# Nanobody variants against a DUF2922 domain-containing protein

The target was a DUF2922 domain-containing protein from Bacillota.

Target sequence: MKTLELKFTNEDNRVVTISLQDPVESIDPETIRQVMDDMIEANTFFSNGGDLVEKHSARIVERYVEDIEW

Starting nanobody, numbered sequentially rather than by an antibody scheme: QVQLVESGGGLVQAGGSLRLSCTASGRNFQVINVAWFRQAPGKERDRVSAIIISSGETWYHDSVKGRFTISRDNAKNTVYLQMNSLKPEDTAVYYCAAVIFDEETGRVDYDYWGQGTQVTVSS

Structure prediction before any mutation:
């Protein structure tokens, strides 16, 4: 299971993370930039009193879990 | 397509409480955030509260801080607005609005609104 973490700087100069689950494979950097630009444009819905100002970074996070029987 | 359905509005005396619900339904989308807006007759639509769905971070307009609480139940694709200590000036039509990620297009879509639910607070 993969999580796409999109990080932005808000008006208060704090980092805000918006995550998407199970992104479509092979997401290229330009598509990620466009998605993040669209989120900034959709700005009026964000919650912390500081709107999204600029893109900070993006990453894909994958976690593996193996239960150990005993 | 995504549909938003609000519920929970009604008539209440000043000092009372109401809980609004906003449920998103459809296929192939993820809700990024939800905001509640309200519009009284002759007034512009104002943002009341908002929540980022993935993190649970919240925002409140100063006029409702301490009285209103926004929350989420991601398993039900539902966002709630608990409104306590209601005042006559809270009377308005309340709308939920969403920003979504459309999994079919790979794009962010916004401008999704419910039909609105009337809240009336009598003195």
């Amino acid at each position: 299971m993969k999580t796409l973490e999109l990080k932005f700087t808000n008006e208060d100069n704090r980092v805000v993370t918006i995550s998407l689950q199970d992104p479509v494979e092979s997401i290229d950097p330009e598509t990620i930039r466009q998605v993040m630009d669209d989120m900034i444009e959709a700005n009026t819905f964000f919650s912390n009193g500081g709107d999204l100002v600029e893109k900070h970074s993006a990453r894909i996070v994958e976690r593996y879990v193996e239960d150990i029987e005993w | 397509q995504v549909q938003l359905v609000e519920s929970g509005g009604g008539l209440v005396q000043a000092g009372g409480s109401l809980r609004l619900s906003c449920t998103a339904s459809g296929r192939n989308f993820q809700v990024i955030n939800v905001a509640w807006f309200r519009q009284a007759p002759g007034k512009e639509r104002d943002r009341v509260s908002a929540i980022i769905i993935s993190s649970g971070e919240t925002w409140y307009h100063d006029s409702v801080k301490g009285r209103f609480t926004i929350s989420r139940d991601n398993a039900k694709n539902t966002v709630y607005l608990q409104m306590n200590s209601l005042k006559p000036e809270d009377t308005a039509v309340y709308y939920c609005a969403a920003v979504i990620f459309d999994e079919e297009t790979g794009r962010v879509d916004y401008d999704y609104w419910g039909q609105g639910t009337q809240v009336t607070v009598s003195s």

All structures and binding outcomes here came from computational prediction, not measurement.

## The CDRs across the target's strand, helix and loop

The first variant combined Q30E in CDR1 with G106L and Y110K in CDR3. Q30 lay against target L20 and Q21, G106 grazed target V35, and Y110 touched target A42 and hydrogen-bonded to E41. The takeaway for this trio: predicted binding improved, making it the baseline. E30 kept the old contacts, K110 retained target A42, and L106 reached target V24 and T31. That added nonpolar contact may have helped, though no replacement was tested alone.

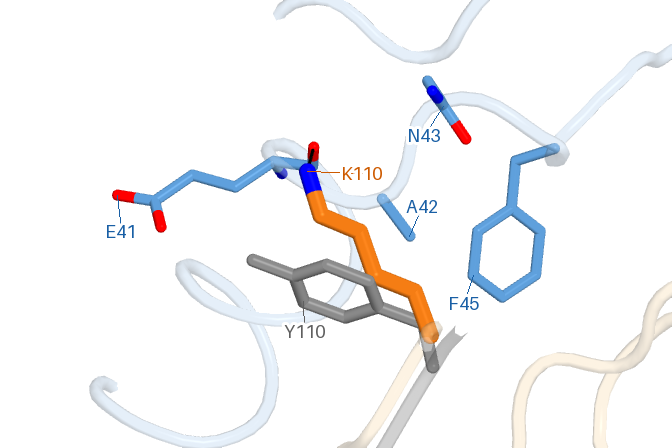
Y110K near target E41, A42, N43 and F45, with the old side chain gray, the new one orange and target residues blue. Dashes in these pictures mark polar contacts in a single prediction; only those that persist from model to model count as bonds in the text.

Next came I52F and S55G in CDR2, where I52 skimmed target strand residues V16 to I18 and S55 brushed T17. With these made, the nanobody was predicted to bind far worse, so the baseline stayed. F52 settled against target loop residues F45, F46 and S47, and G55 had no stable partner. The contacts did not explain the drop.

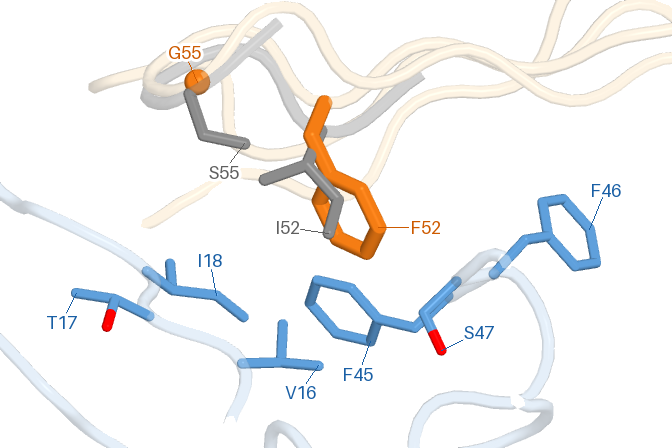
I52F and S55G beside target V16 to I18 and F45 to S47.

N28G in CDR1 was paired with V99T in CDR3. N28 had no lasting target contact, while V99 rested on target A42 and F45. For this pair, predicted binding was higher, and both joined the baseline. G28 stayed out of contact, but T99 kept target F45 and hydrogen-bonded to T44. Threonine offers a hydroxyl in roughly valine's shape, which plausibly suited this partly polar spot.

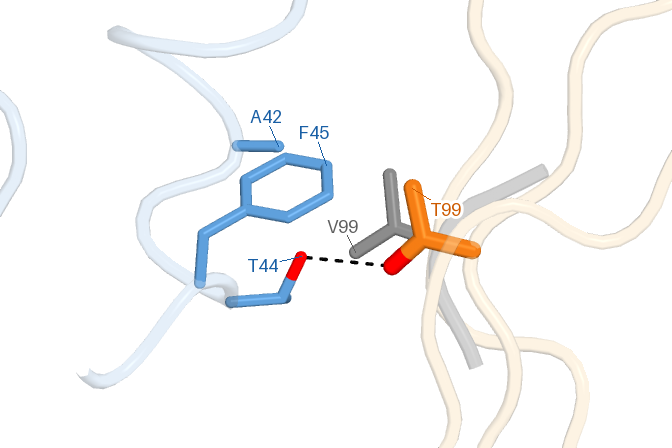
V99T with target A42, T44 and F45.

## CDR2 and the helix-facing tip of CDR3

Another variant carried T58R, L106I and R107Q. The backbone of T58 hydrogen-bonded to target N48, L106 touched target V24 and T31, and R107 lay along target Q34, forming a salt bridge with D38. Modelled binding after these replacements was sharply reduced. R58 and Q107 had no steady contacts, and I106 kept only target T31. Losing the salt bridge was a likely contributor.

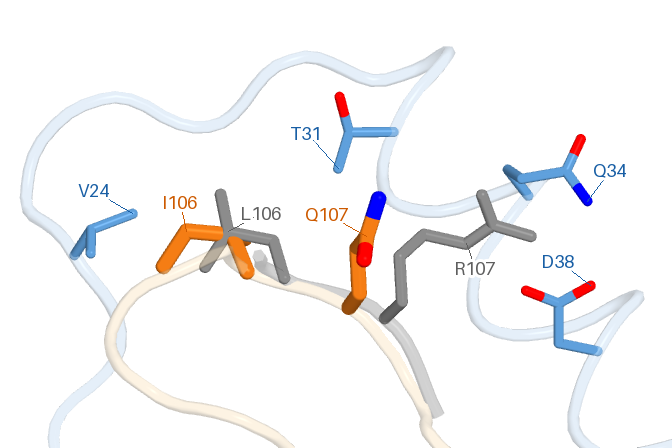
L106I and R107Q near target V24, T31, Q34 and D38.

S55L and L106D replaced a serine that brushed target T17 and the leucine on target V24 and T31. The takeaway here: predicted binding deteriorated badly. L55 leaned on target T17, but D106 only grazed target T31 and V35. A short, charged side chain was probably a poor match for this largely nonpolar patch.

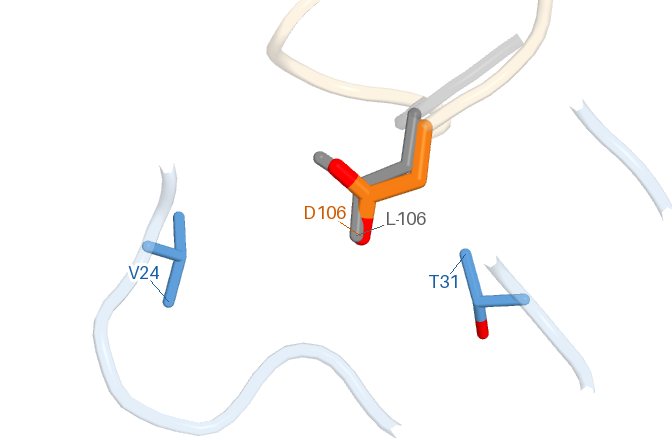
L106D with target V24 and T31.

E57F and R107D changed a CDR2 glutamate lightly touching target V16, S47 and N48, and the arginine paired with target D38. With both made, the nanobody was expected to bind much worse. F57 met target S47, while D107 put a negative charge beside target D38, presumably turning attraction into repulsion.

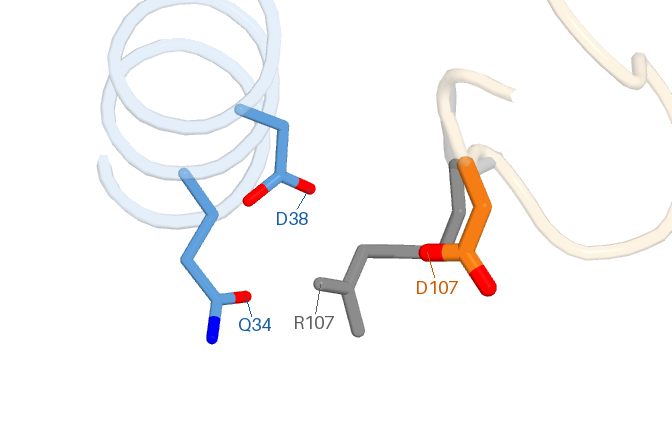
R107D near target Q34 and D38.

I52F and S55G were then tried again, on the baseline that now held G28 and T99. Here I52 rested on target I18, and S55 still brushed T17. For the pair, predicted binding was higher, and both were carried forward. F52 spanned target V16, I18 and F45, G55 made no stable contact, and binder S54 traded its hydrogen bond to target S19 for one to Q21. The ring apparently now bridged strand and loop, having earlier engaged only the loop. The same replacements fared oppositely on two backgrounds.

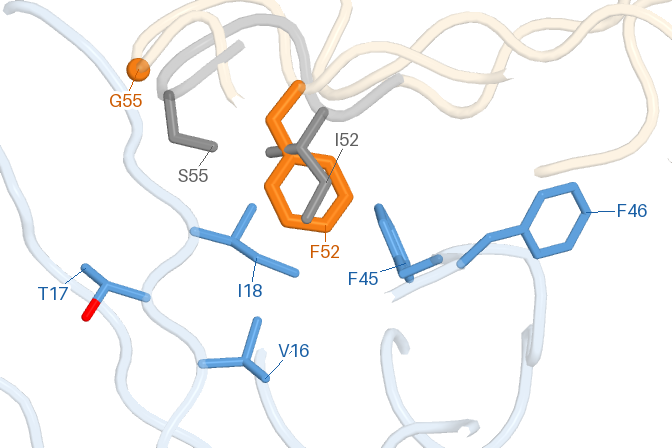
I52F and S55G beside target V16, T17, I18, F45 and F46.

## Around target F45 and the neighboring helix

T99I and L106Y replaced the threonine engaging target T44 and F45 and the leucine, now touching only target T31. Computed binding afterward was greatly reduced. Y106 hydrogen-bonded to the backbone of target V24 and reached I27 and V35, but the pose shifted, and I99 moved onto target A42, N43 and F46. The new contacts seemingly did not compensate for the disturbed grip on target T44 and F45.

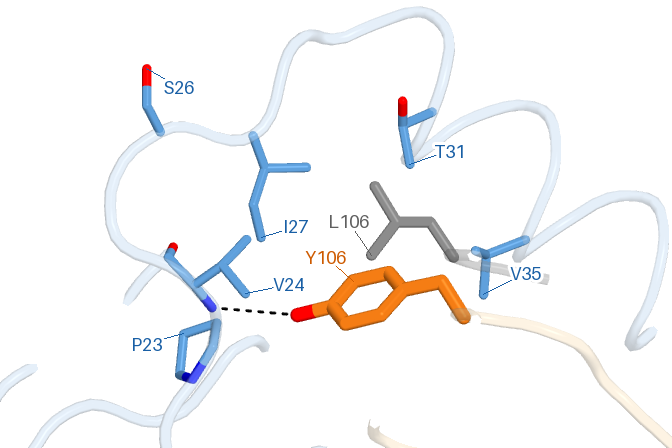
L106Y among target V24, I27, T31 and V35.

F52M came with K110I. F52 bridged target V16, I18 and F45, while K110 touched target T44 and hydrogen-bonded to the backbone of A42. The takeaway for these two: predicted binding fell steeply. M52 lost target V16, I110 kept only target T44, and the salt bridge from binder R47 to target D51 disappeared. Isoleucine has no side-chain hydrogen-bond donor, so either replacement could have been costly.

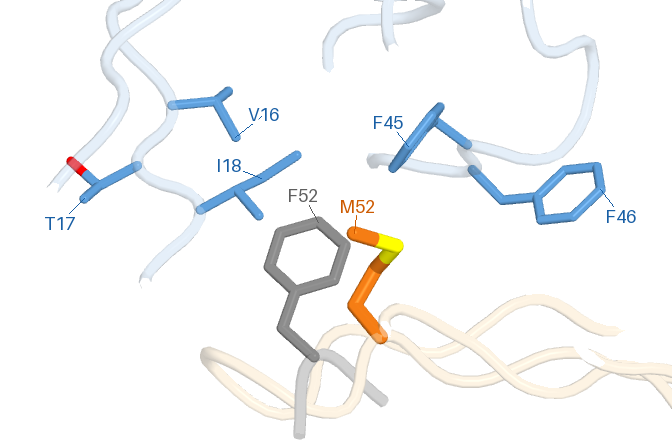
F52M beside target V16, I18 and F45.

F52I and T99V restored two starting residues, removing the ring across target V16, I18 and F45 and the hydroxyl bonded to target T44. Once they were made, the nanobody was predicted to bind far worse. I52 reached only target I18, and V99 only target F45. This supported the value of F52 and T99 without separating their contributions.

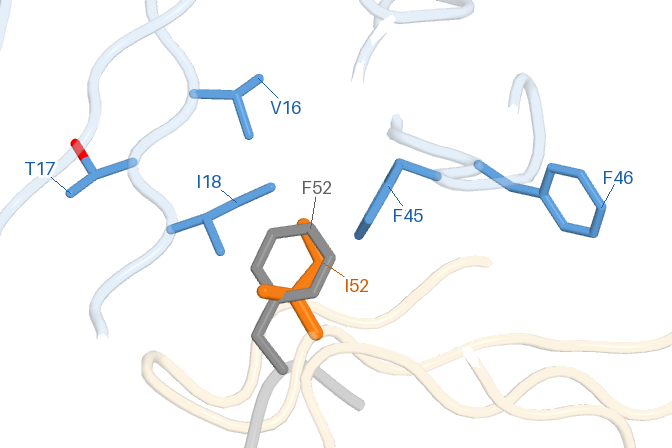
F52I beside target V16, I18 and F45.

F52M, T58G and T99P altered the bridging ring, a threonine just touching target N48, and the partner of target T44. For this set, modelled binding was much lower. M52 held only target I18, G58 had no steady contact, and P99 sat on target T44 and F45 without the hydrogen bond. Less coverage of the strand and the missing hydroxyl probably both mattered.

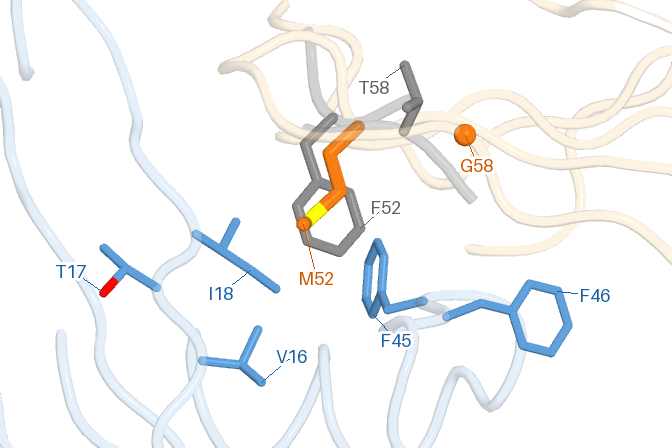
F52M and T58G, shown with target V16, I18, F45 and F46.

## Contacts with target N48, D38 and Q21

T58S and R107H changed the light contact with target N48 and the arginine on target Q34 and D38. Predicted binding after the pair was strongly reduced. S58 made a backbone hydrogen bond to target N48, but H107 found no stable partner. Histidine is shorter and mostly uncharged at neutral pH, so it likely could not stand in for arginine.

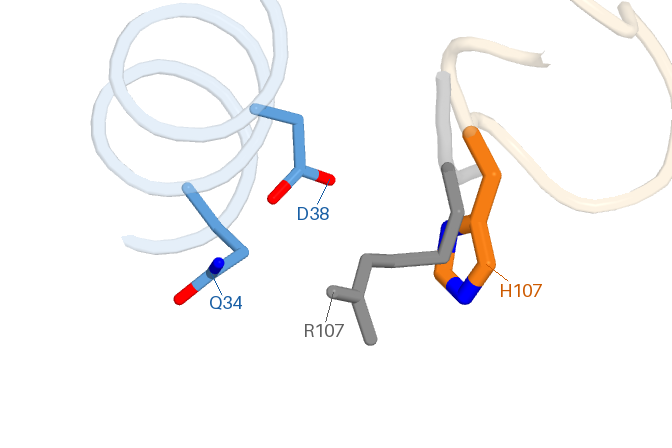
R107H near target Q34 and D38.

N33M in CDR1 accompanied W59V in CDR2. N33 touched target F45 and hydrogen-bonded to the backbone of T44, and W59 covered target F46, S47 and N48. The takeaway for this variant: computed binding deteriorated markedly. Both new residues kept the same neighbors, but M33 lacked the hydrogen bond and V59 offered much less surface, either of which might explain the loss.

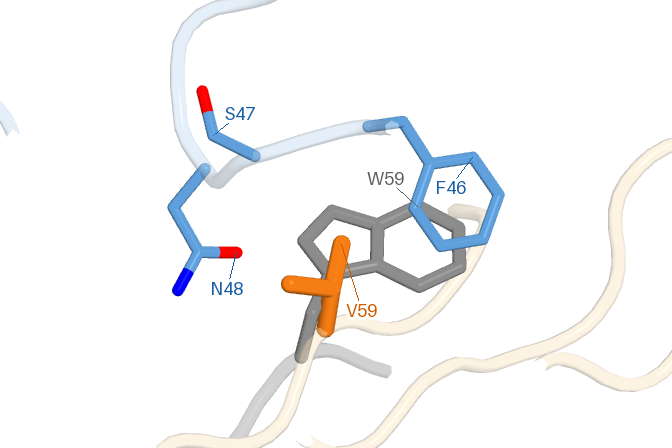
W59V against target F46, S47 and N48.

E30Y and V108Y introduced tyrosines where E30 met target L20 and Q21 and V108 nestled against target V35, D38 and M39. With these made, the nanobody was expected to bind far worse. No reliable binding arrangement emerged, so new contacts could not be assigned. Crowding against the helix was possible but unconfirmed.

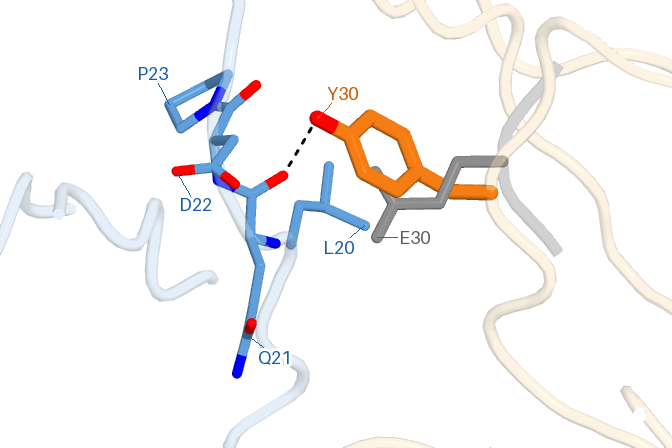
E30Y near target L20, Q21, D22 and P23.

S54K and V108I replaced the serine that touched target S19 and hydrogen-bonded to Q21, and that same helix-facing valine. For these, predicted binding was lower, though not drastically. K54 added target T3 but lost the hydrogen bond. I108 kept its neighbors without the backbone hydrogen bond to target D38, and binder R107 left target Q34. Both sites may have preferred the smaller residue.

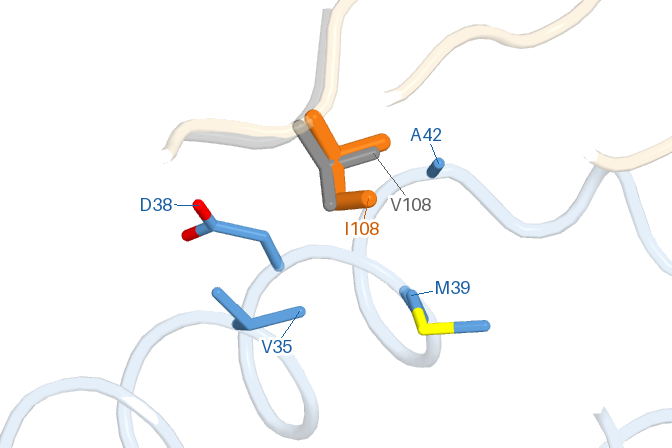
V108I against target V35, D38, M39 and A42.

## Nonpolar patches under CDR1, CDR2 and CDR3

T99P and L106F changed the residue bonded to target T44 and the leucine on target T31. Modelled binding after them was heavily reduced. F106 spread over target L4, I27, T31, I32 and V35, while P99 touched target A42, T44 and F45 without hydrogen bonding. Broader packing did not rescue the variant, perhaps because proline removed the hydroxyl and constrained CDR3.

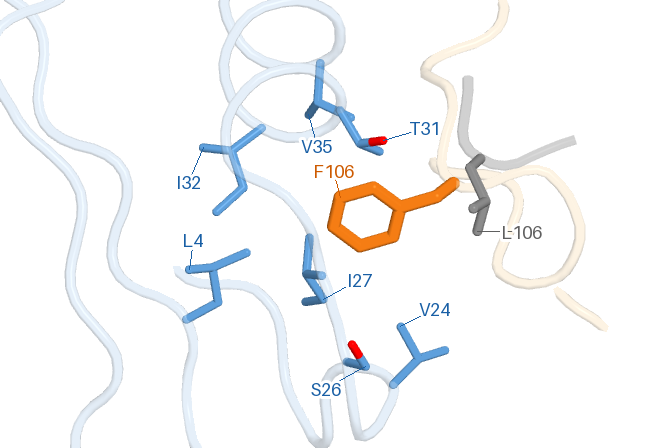
L106F among target L4, I27, T31, I32 and V35.

E30H was combined with F101V in CDR3. E30 touched target L20 and hydrogen-bonded to the backbone of Q21, while F101 spanned target L20 and V35. The takeaway for this pair: predicted binding deteriorated severely. H30 preserved the old contacts, but V101 lost target V35, suggesting that valine was too short to link strand and helix.

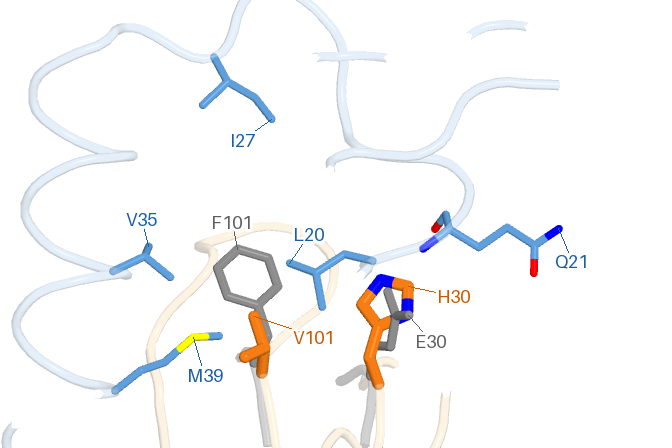
E30H and F101V near target L20, Q21, V35 and M39.

E30Q, W59R and L106R altered the residues on target L20 and Q21, on F46 to N48, and on T31, respectively. With all three made, the nanobody was predicted to bind much worse. Q30 kept the old contacts, and R106 added target V24 and a hydrogen bond to the backbone of E25. R59 retained only target F46, and binder A35 and F37 lost that residue, so weaker coverage of the loop was a plausible cause.

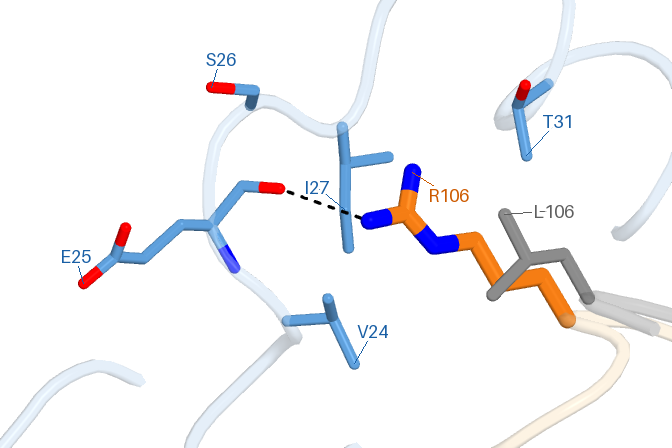
L106R near target V24, E25 and T31.

F52L and T99W replaced the ring across target V16, I18 and F45 and the threonine bonded to target T44. For this pair, computed binding was far lower. L52 kept only target I18, and W99 lay against target M39, A42 and F46. Both had left target F45, and the T44 hydrogen bond was gone, which probably explained the decline.

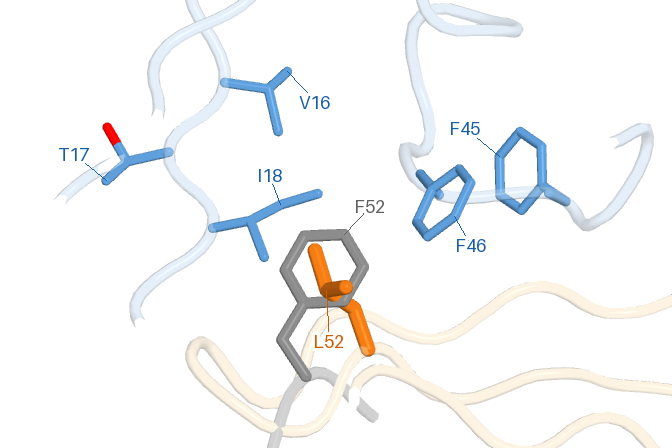
F52L beside target V16, I18 and F45.

## What the predictions favored

The best design carried N28G, Q30E, I52F, S55G, V99T, G106L and Y110K. It was predicted to bind far better than the start, with a confidently modelled interface.

Final sequence: QVQLVESGGGLVQAGGSLRLSCTASGRGFEVINVAWFRQAPGKERDRVSAIFISGGETWYHDSVKGRFTISRDNAKNTVYLQMNSLKPEDTAVYYCAATIFDEETLRVDKDYWGQGTQVTVSS

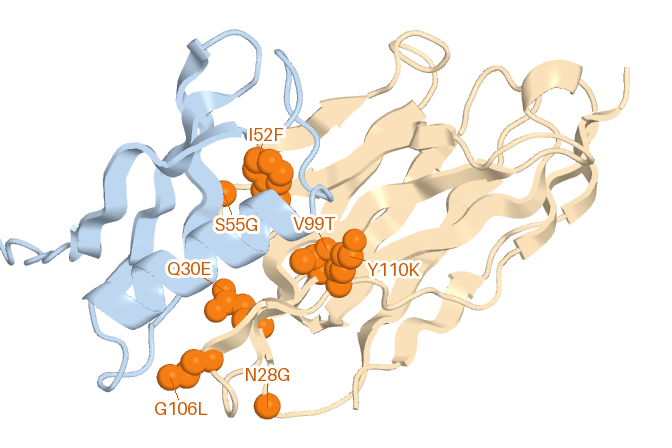
The final complex, with the target pale blue, the nanobody pale orange and side chains differing from the start as orange spheres.

Since replacements always came in groups, preferences at single positions remained inferences. At the target's strand and F45 loop, the predictions favored a binder aromatic at 52 bridging V16, I18 and F45, but only once G28 and T99 were present. They also favored small polar binder residues, T99 and N33, hydrogen-bonding to target T44, and a broad W59 over target F46 to N48.

Along the target's helix, they favored a long positive side chain, binder R107, for target D38, with compact V108 beside it and K110 bonding to the backbone of target A42. Binder F101 linked target L20 and V35, a moderately sized L106 sat on target T31, and binder E30 and S54 held target Q21.

The changes to avoid, by these predictions, were removing or reversing the charge at binder 107, losing the hydroxyl at 99, shrinking the rings at 52, 59 or 101, and enlarging 108. Variants with aromatic or charged residues at binder 106 also fared poorly, even when those residues touched more of the target.